Q: The target is Ferredoxin from the Terrabacteria group, and the binder is an antibody Fv.
Target sequence: MTNSPIPASSTSETALQQGVLQQSVDALALTSIQRHVLICADQSIPKCCDKAASLEAWDYLKNRLKELKLDIPTAERPTSIFRTKVHCLRVCQKGPILLVYPDGVWYHSATPSVIERIIQEHLIGGQVVEEYAFLSHPLPDLPQP
Starting design, heavy chain (H:) and light chain (L:), each numbered sequentially from its first residue: VH: EVKLVESEGGLVQPGSSMKFSCTASGFTFSDYHMAWVRQVPGKGLEWVANIYKSEAFIDYLDSLKSRFIISRDNAKNILYLQMSSLKSEDTATYYCAREGIPFYLDYWGQGTTLTVSS VL: DIVMTQSQKFMSTSVGDRVSVTCKASQNIYQFLAWYQQKPGQSPKALIYSASTRASGVPDRFTGSGSGTDFTLTINNVQSEDLAYFCQQSKSGAWTFGGGTKLEIK

Backbone model:
Amino acid sequence: MTNSPIPASSTSETALQQGVLQQSVDALALTSIQRHVLICADQSIPKCCDKAASLEAWDYLKNRLKELKLDIPTAERPTSIFRTKVHCLRVCQKGPILLVYPDGVWYHSATPSVIERIIQEHLIGGQVVEEYAFLSHPLPDLPQP
Amino acid sequence: EVKLVESEGGLVQPGSSMKFSCTASGFTFSDYHMAWVRQVPGKGLEWVANIYKSEAFIDYLDSLKSRFIISRDNAKNILYLQMSSLKSEDTATYYCAREGIPFYLDYWGQGTTLTVSS
Amino acid sequence: DIVMTQSQKFMSTSVGDRVSVTCKASQNIYQFLAWYQQKPGQSPKALIYSASTRASGVPDRFTGSGSGTDFTLTINNVQSEDLAYFCQQSKSGAWTFGGGTKLEIK
């Protein structure tokens, strides 16, 4: 009896679970994401800004990306911008705090008007909104062994 | 139909205070940012202040920040502008306006005239 | 502050003409520009936002163009009545208006 594994068929429950996750990957077009925007909102302790204000900023970001069709890939632009509401980015001053990866740009005071500038100037136009940026730190490549 | 109706204007002396109200109808008031804009007769338009729907964000023209207060009552659908220490240069027609997305003034009231004269 | 300049304060035209109203920003405002129409004795009405998008109910004879610093409102088939047109930038929180351009109909 050889000890060679028969991949996949011996893990049919795992393969089914991976099939369910693949449906989510496809539905959200996760492999098309070019940028990921994270915003500090809906905090249980609103140290960086008022909770209602942070939720207003989040709603603006989400709805505006949808209106501009930036949250989905298109035939003309096969990439998308993903957005996530997080309870805390650990920077607890001058909120809402907004972060753009992989660019590594951290924004303070991300009000709806500042978010619109970030969308148009940075996410579409490629120009950081320097007035509200307090850190630009693209994640470095890991060294190869 | 979107309607914005400003309260009656008036003639006041320098140093006086005045409060304008603007009653909104035909839309869900609490879903919109609101603004005040003024126009001196024969001159251009000047943005005065705006207030976001959550009331957490308020911006003023810097020169007016110490004397003007914008506020809103979302339960009553009313926008306010409290003006104090009025000067002759504050003489203008004041418009209540609704902000559209992205950040333009999509509906305006009919305007109300403030005259500040000694 | 961002200065919005409408270099022509008055423009003479006739009903049915095509006219272009210009607006120049003192710095790059991308497409953060709106156009308003004001009739004598009335409040302004929104025509164009985001430089080229018509506001609801605005006829297609009004078109906006440009980006960055130079913007144009084109009015086809000019209608009777003296009308004023104002541009407005919305990039900065201290939103500023142009001085206006008034059409004088012959």
């Amino acid at each position: 009896m050889t000890n060679s594994p028969i991949p996949a068929s011996s893990t049919s429950e795992t393969a089914l679970q991976q099939g369910v996750l693949q449906q989510s990957v496809d539905a959200l077009a996760l492999t098309s994401i070019q940028r990921h925007v994270l915003i500090c909102a809906d905090q249980s302790i609103p140290k960086c800004c008022d909770k209602a204000a942070s939720l207003e900023a989040w709603d603006y970001l989400k709805n505006r990306l949808k209106e501009l069709k930036l949250d989905i890939p298109t035939a003309e632009r096969p990439t998308s911008i993903f957005r996530t509401k997080v309870h805390c980015l650990r920077v607890c001053q001058k909120g809402p705090i907004l972060l753009v990866y992989p660019d590594g740009v951290w924004y303070h005071s991300a009000t709806p008007s500042v978010i619109e500038r970030i969308i148009q100037e940075h996410l579409i136009g490629g120009q950081v909104v320097e007035e509200y940026a307090f850190l630009s730190h693209p994640l470095p490549d890991l060294p190869q062994p | 139909e979107v309607k914005l109706v400003e309260s009656e204007g008036g003639l006041v002396q320098p140093g006086s205070s005045m409060k304008f109200s603007c009653t909104a109808s035909g839309f869900t008031f609490s879903d919109y940012h609101m603004a005040w804009v003024r126009q001196v007769p024969g001159k251009g338009l000047e943005w005065v202040a705006n207030i976001y729907k959550s009331e957490a964000f308020i911006d003023y023209l810097d020169s007016l920040k110490s004397r003007f207060i914008i506020s809103r009552d979302n339960a009553k659908n009313i926008l306010y502008l409290q003006m104090s220490s009025l000067k002759s240069e504050d003489t203008a027609t004041y418009y209540c306006a609704r902000e559209g997305i992205p950040f333009y003034l999509d509906y305006w009231g009919q305007g109300t005239t403030l005259t500040v004269s000694s | 502050d961002i200065v919005m300049t409408q270099s022509q304060k008055f423009m003479s035209t006739s009903v049915g003409d095509r006219v272009s109203v210009t607006c120049k920003a003192s710095q790059n405002i991308y497409q953060f520009l709106a156009w308003y129409q004001q009739k004598p004795g009335q409040s302004p009405k929104a025509l164009i936002y985001s430089a080229s998008t018509r506001a609801s109910g605005v006829p297609d004879r009004f078109t906006g163009s440009g980006s960055g610093t130079d913007f144009t409102l084109t009015i086809n088939n000019v209608q009777s009545e003296d009308l004023a047109y104002f541009c407005q930038q919305s990039k900065s929180g201290a939103w500023t208006f142009g001085g206006g351009t008034k059409l004088e109909i012959k």
The structures and outcomes discussed here are all calculated, and none has been measured. The first round makes one replacement in CDR-H2, H:F57L. How does it fare?

A: It comes out level with the starting design in the prediction, so the starting design stays the best design so far. H:F57 packs on target A53, P96, T111 and P112. Leucine keeps all of these except P96. Both side chains are greasy, which probably explains why the swap costs so little.

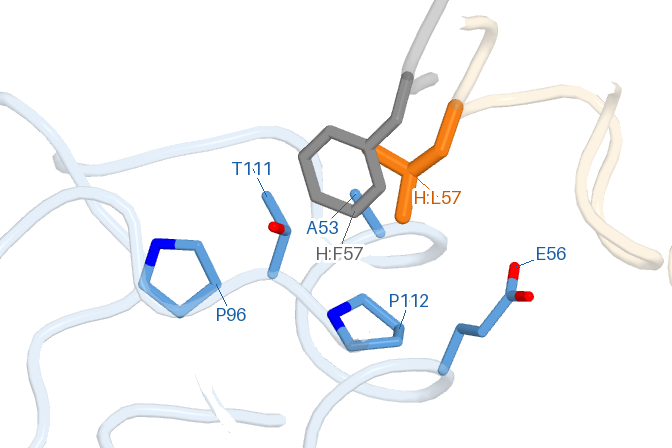
Close-up of H:F57L, with the old side chain gray, the new one orange and target residues A53, E56, P96, T111 and P112 blue. Dashes in these pictures mark polar contacts in a single prediction; the text goes by what most predictions agree on, which may be fewer bonds.

Q: The next round joins that replacement to one in CDR-H3: H:F57L + H:F103I. What happens?

A: The pair comes out far behind in the prediction and isn't kept. H:F103 packs on target Y60, P112, S113 and E116, but the model finds no binding pose it trusts for the variant, so there are no new contacts to compare. Since H:F57L alone was neutral on this same design, the added H:F103I is the likely source of the drop. Isoleucine is greasy but lacks the aromatic ring, which may be what this spot needs.

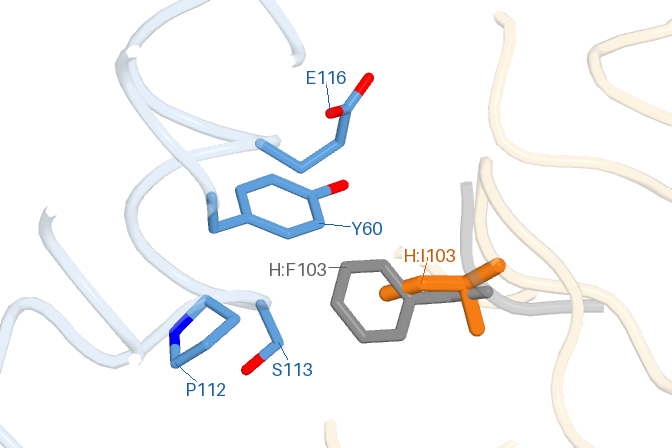
Close-up of H:F103I laid onto the earlier design's pose, with target residues Y60, P112, S113 and E116.

Q: Now one replacement in CDR-H2 and one in CDR-L3: H:K53V + L:K91Y?

A: Far behind in the prediction, so the starting design still leads. H:K53 packs on target E56, its opposite in charge, and valine gives up that charge. L:K91 lies against target R117, a positive charge beside another, so tyrosine removes a likely repulsion. The variant's pose is too uncertain to read, and the two effects can't be separated.

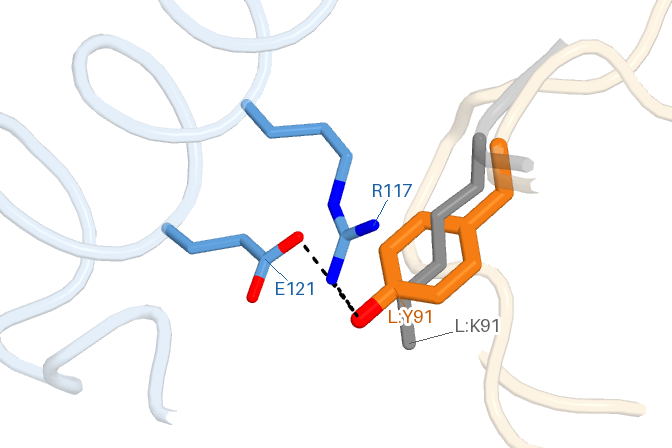
Close-up of L:K91Y, with target residues R117 and E121.

Q: The following round changes only CDR-L1, with L:Q31K. Better or worse?

A: This one comes out ahead in the prediction and becomes the best design so far. The contacts don't explain why. L:Q31 hydrogen-bonds to target Q120 and packs on it, whereas L:K31 has no lasting contact with the target. Elsewhere, H:H33 stops packing on target P112. On contacts alone, a loss would have seemed more likely.

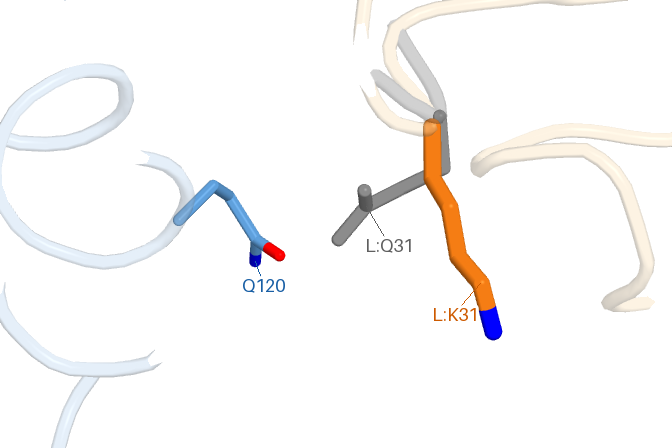
Close-up of L:Q31K, with target residue Q120.

Q: With L:K31 in place, three heavy-chain replacements arrive together: H:Y32F in CDR-H1, and H:K53A and H:F57Y in CDR-H2. What is the result?

A: The trio comes out far behind in the prediction and is dropped. H:Y32 had no lasting target contact to lose. H:K53 packs on target E56, and alanine is too short and uncharged to replace it. H:F57 packs on target A53, P96, T111 and P112, where tyrosine adds a polar group. No dependable pose emerges, so the blame can't be divided.

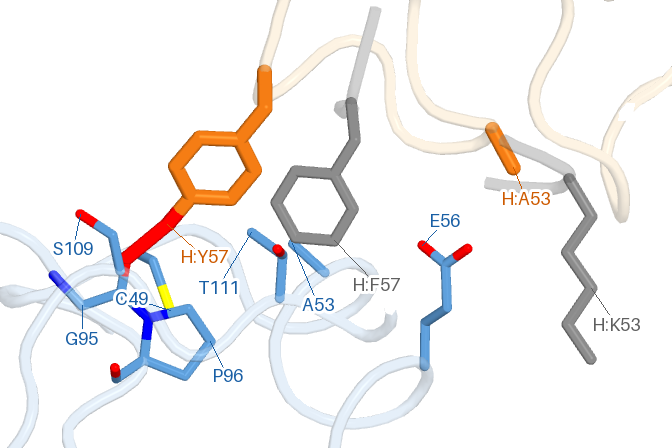
Close-up of H:F57Y and H:K53A, with target residues C49, A53, E56, G95, P96, S109 and T111.

Q: What about H:Y52F in CDR-H2 with H:I101L in CDR-H3?

A: That pair also lands far behind in the prediction, and the best design so far is unchanged. H:Y52 packs on target E56 and P112 and hydrogen-bonds to target S113, including its backbone. Phenylalanine has no hydroxyl, so it can't make those bonds. H:I101 packs on target Y60 and R64, and leucine is a close relative in size and greasiness. The lost hydroxyl looks like the larger change, but the model offers no reliable pose to confirm it.

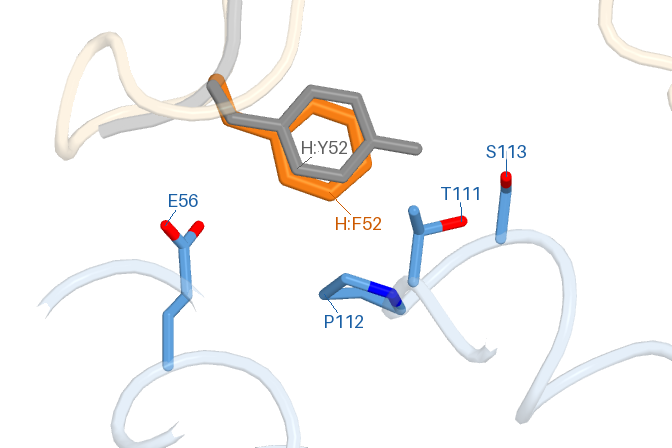
Close-up of H:Y52F, with target residues E56, T111, P112 and S113.

Q: A single replacement in CDR-H2 follows: H:K53N. Does it hold up?

A: No, it falls far behind in the prediction and isn't carried forward. With nothing else changed, the drop belongs to this position. H:K53 packs on target E56. Asparagine is polar but shorter and uncharged, so the likely loss is lysine's reach and its attraction to the glutamate. The variant's own pose is too unsure to show what replaces them.

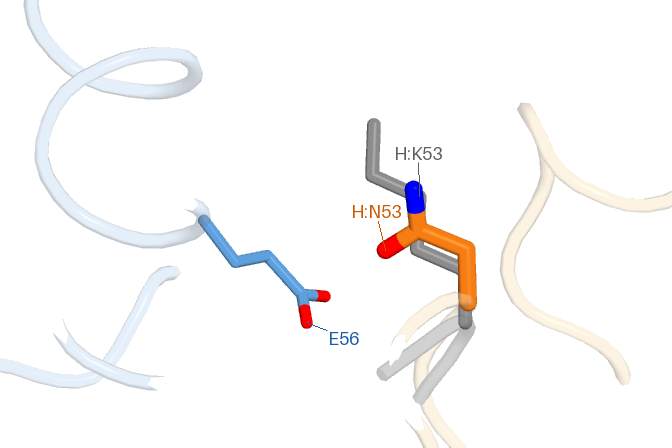
Close-up of H:K53N, with target residue E56.

Q: Three larger side chains come next: H:S54Y in CDR-H2, H:F103Y in CDR-H3 and L:S50R in CDR-L2. How do they do together?

A: They come out far behind in the prediction, and the previous best remains. H:S54 is small and hydrogen-bonds to target E56, partly through its own backbone, so a bulky tyrosine may not fit there. H:F103 packs on target Y60, P112, S113 and E116. L:S50 only grazes target R64, and arginine would bring a second positive charge near it. Without a trustworthy pose, none of the three can be singled out.

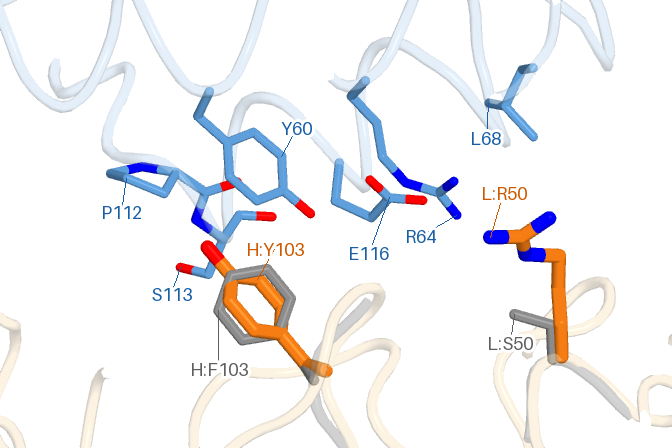
Close-up of H:F103Y and L:S50R laid onto the earlier design's pose, with target residues Y60, R64, L68, P112, S113 and E116.

Q: Another triple, now in CDR-H1 and CDR-L1: H:H33Y + L:Y30F + L:F32Y. What does the prediction say?

A: It comes out ahead, and this triple becomes the best design so far. H:H33 hydrogen-bonds to target E56, while H:Y33 packs on target Y60 and P112 instead. L:F30 still packs on target E121 and adds Q127. L:Y32 gives up target E116, keeps R117 and Q120, and both packs on and hydrogen-bonds to E121. H:Y52 loses its bond to the backbone of target S113. The added aromatic packing and the new hydrogen bond probably help, but the gain belongs to the set.

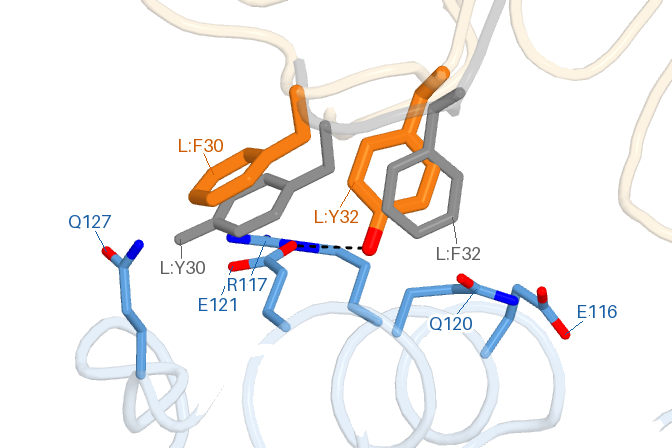
Close-up of L:F32Y and L:Y30F, with target residues E116, R117, Q120, E121 and Q127.

Q: On that design, CDR-L3 gets L:G93E. Any effect?

A: The two designs come out level in the prediction, so the replacement isn't adopted. L:G93 has no lasting target contact, and L:E93 gains a hydrogen bond to target Y132. That bond may sit too far out at the edge to matter much.

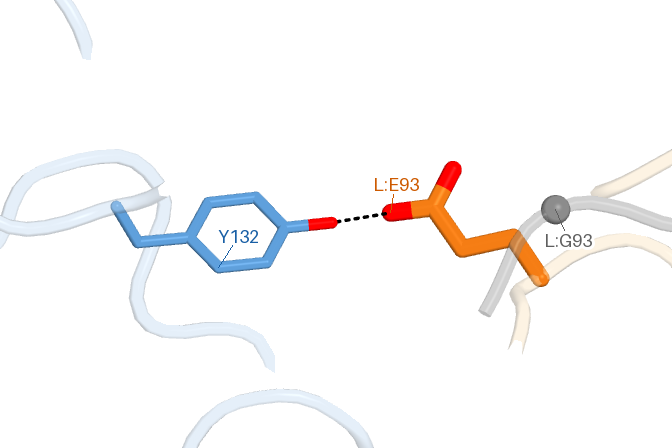
Close-up of L:G93E, with target residue Y132.

Q: Next, two acidic side chains: H:P102E in CDR-H3 and L:Y32D in CDR-L1?

A: Far behind in the prediction, and not kept. H:P102 packs on target R64 and E116. L:Y32 packs on target R117, Q120 and E121 and hydrogen-bonds to E121. New negative charges could be drawn to the arginines but would likely be repelled by the glutamates, and aspartate also loses the aromatic ring. The predicted pose is too weak to tell the two apart.

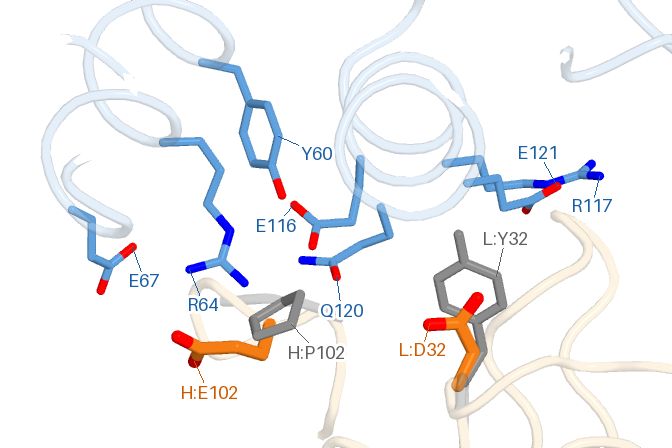
Close-up of L:Y32D and H:P102E laid onto the earlier design's pose, with target residues Y60, R64, E67, E116, R117, Q120 and E121.

Q: H:Y52F returns, this time with H:F103Y. Does the hydroxyl matter more at one position than the other?

A: The pair comes out behind in the prediction, so the best design so far stands. H:F52 still packs on target E56 and P112 but loses the hydrogen bond to target S113. H:Y103 keeps all of phenylalanine's packing and adds hydrogen bonds to the backbone of target P112 and S113. Those additions don't rescue the pair. The missing bond from position 52 may be part of the cost, though the round can't prove it.

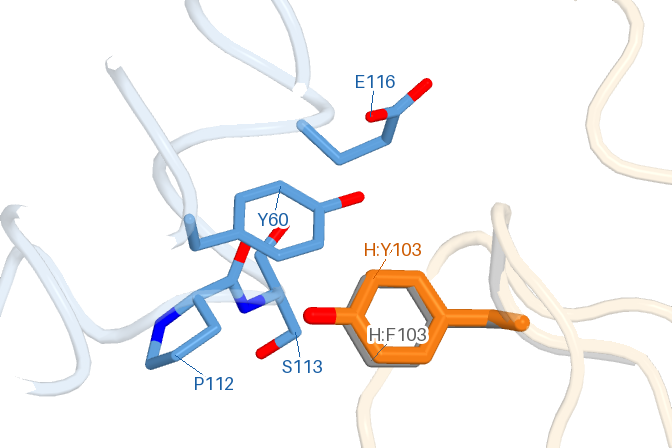
Close-up of H:F103Y, with target residues Y60, P112, S113 and E116.

Q: What if CDR-H2 is trimmed back with H:Y52G + H:K53S?

A: It drops far behind in the prediction and is set aside. H:Y52 had packed on target E56 and P112 and hydrogen-bonded to S113, and glycine has no side chain to do either. H:K53 had packed on target E56 and bonded to it through its backbone. Both replacements now only brush E56. H:Y33 gains a hydrogen bond to E56 but stops packing on target Y60, and H:F57 loses target P96. The loss of side-chain bulk is the likely reason.

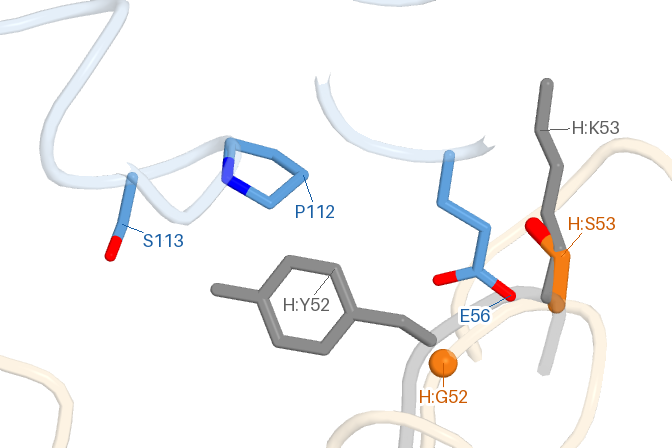
Close-up of H:Y52G and H:K53S, with target residues E56, P112 and S113.

Q: L:K31Q puts the original glutamine back in CDR-L1. Does that undo the earlier gain?

A: No, it comes out level in the prediction, and L:K31 stays. L:Q31 regains its hydrogen bond to target Q120, where lysine had no lasting contact. The preference for lysine seen earlier therefore seems to depend on the rest of the design, and the contacts don't say how.

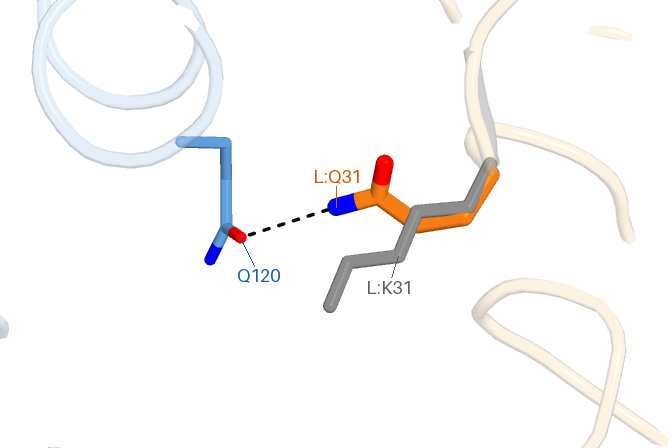
Close-up of L:K31Q, with target residue Q120.

Q: And L:F30R, also in CDR-L1?

A: It comes out behind in the prediction and is not retained. L:F30 packs on target E121 and Q127, and L:R30 keeps only E121. Arginine's charge should suit that glutamate, so the lost aromatic packing probably outweighs it.

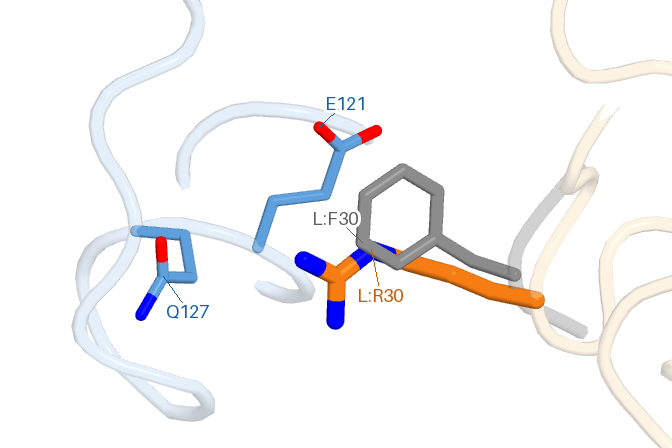
Close-up of L:F30R, with target residues E121 and Q127.

Q: Two replacements seen before are now joined: H:F57L + L:G93E. Is the pair any different?

A: It is: the pair comes out ahead in the prediction and becomes the best design so far. H:F57 packs on target A53, E56, A57, P96, T111 and P112, and leucine keeps A53, E56 and P112. L:E93 only skims target T111, S113, V114 and Y132. Each was neutral alone, H:F57L on the starting design and L:G93E on a later one. Fewer contacts but a better result means the contacts don't account for the gain.

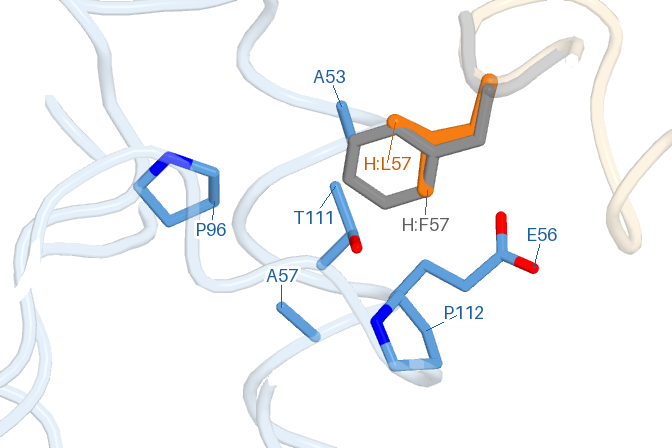
Close-up of H:F57L, with target residues A53, E56, A57, P96, T111 and P112.

Q: On this design, what does L:F30Y do?

A: It comes out level in the prediction, so L:F30 remains. Phenylalanine and tyrosine both pack on target E121, which suggests that the ring matters here and the hydroxyl doesn't.

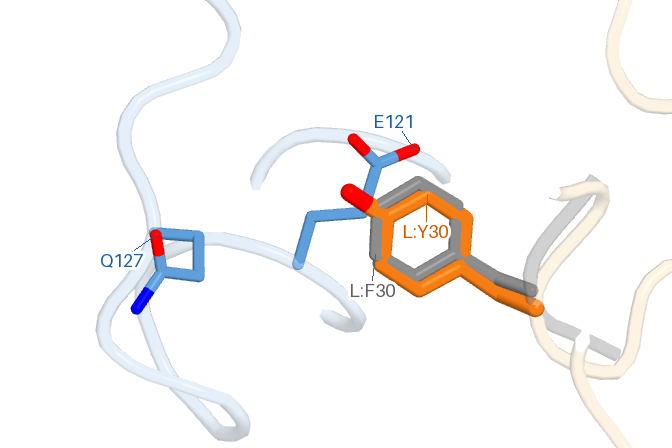
Close-up of L:F30Y, with target residues E121 and Q127.

Q: Which design finishes as the overall best?

A: The one carrying H:H33Y, H:F57L, L:Y30F, L:Q31K, L:F32Y and L:G93E. It comes out far ahead of the starting design in the prediction, with a confidently modelled interface. Whether it really binds is unknown.
Final design, heavy and light chains: VH: EVKLVESEGGLVQPGSSMKFSCTASGFTFSDYYMAWVRQVPGKGLEWVANIYKSEALIDYLDSLKSRFIISRDNAKNILYLQMSSLKSEDTATYYCAREGIPFYLDYWGQGTTLTVSS VL: DIVMTQSQKFMSTSVGDRVSVTCKASQNIFKYLAWYQQKPGQSPKALIYSASTRASGVPDRFTGSGSGTDFTLTINNVQSEDLAYFCQQSKSEAWTFGGGTKLEIK

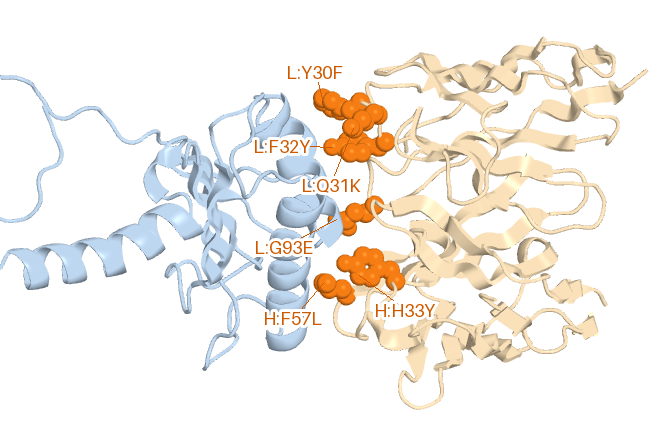
The whole final complex, with the target pale blue, the binder pale orange and the side chains that differ from the start shown as orange spheres.

Q: So what does this target want from a binder?

A: The predictions favor a heavy chain that grips target E56, Y60 and P112, and a light chain that lies against R117, Q120 and E121.

At H:53, keep lysine. Asparagine alone falls far behind, and valine, alanine and serine do so in company. At H:52, tyrosine is favored for its packing and its polar reach toward target S113, though phenylalanine and glycine were only tried alongside other changes. H:54 hydrogen-bonds to target E56 as a small serine, and the one bulky replacement failed as part of a triple.

H:103 favors phenylalanine. Isoleucine looks costly, and tyrosine appears only in losing combinations. H:57 accepts phenylalanine or leucine, while tyrosine is unproven. H:33 does well as tyrosine, but only as part of a winning set.

On the light chain, L:30 wants an aromatic ring, either phenylalanine or tyrosine, and not arginine. L:32 also seems to suit an aromatic, with tyrosine able to hydrogen-bond to target E121. L:31 and L:93 are more forgiving, and their value depends on the surrounding design.

Avoid trimming CDR-H2 or removing its lysine, and be wary of placing acidic groups near target E116 and E121. L:K91 still sits beside the like-charged target R117. Its only replacement came with the loss of H:K53, so that position remains an open question.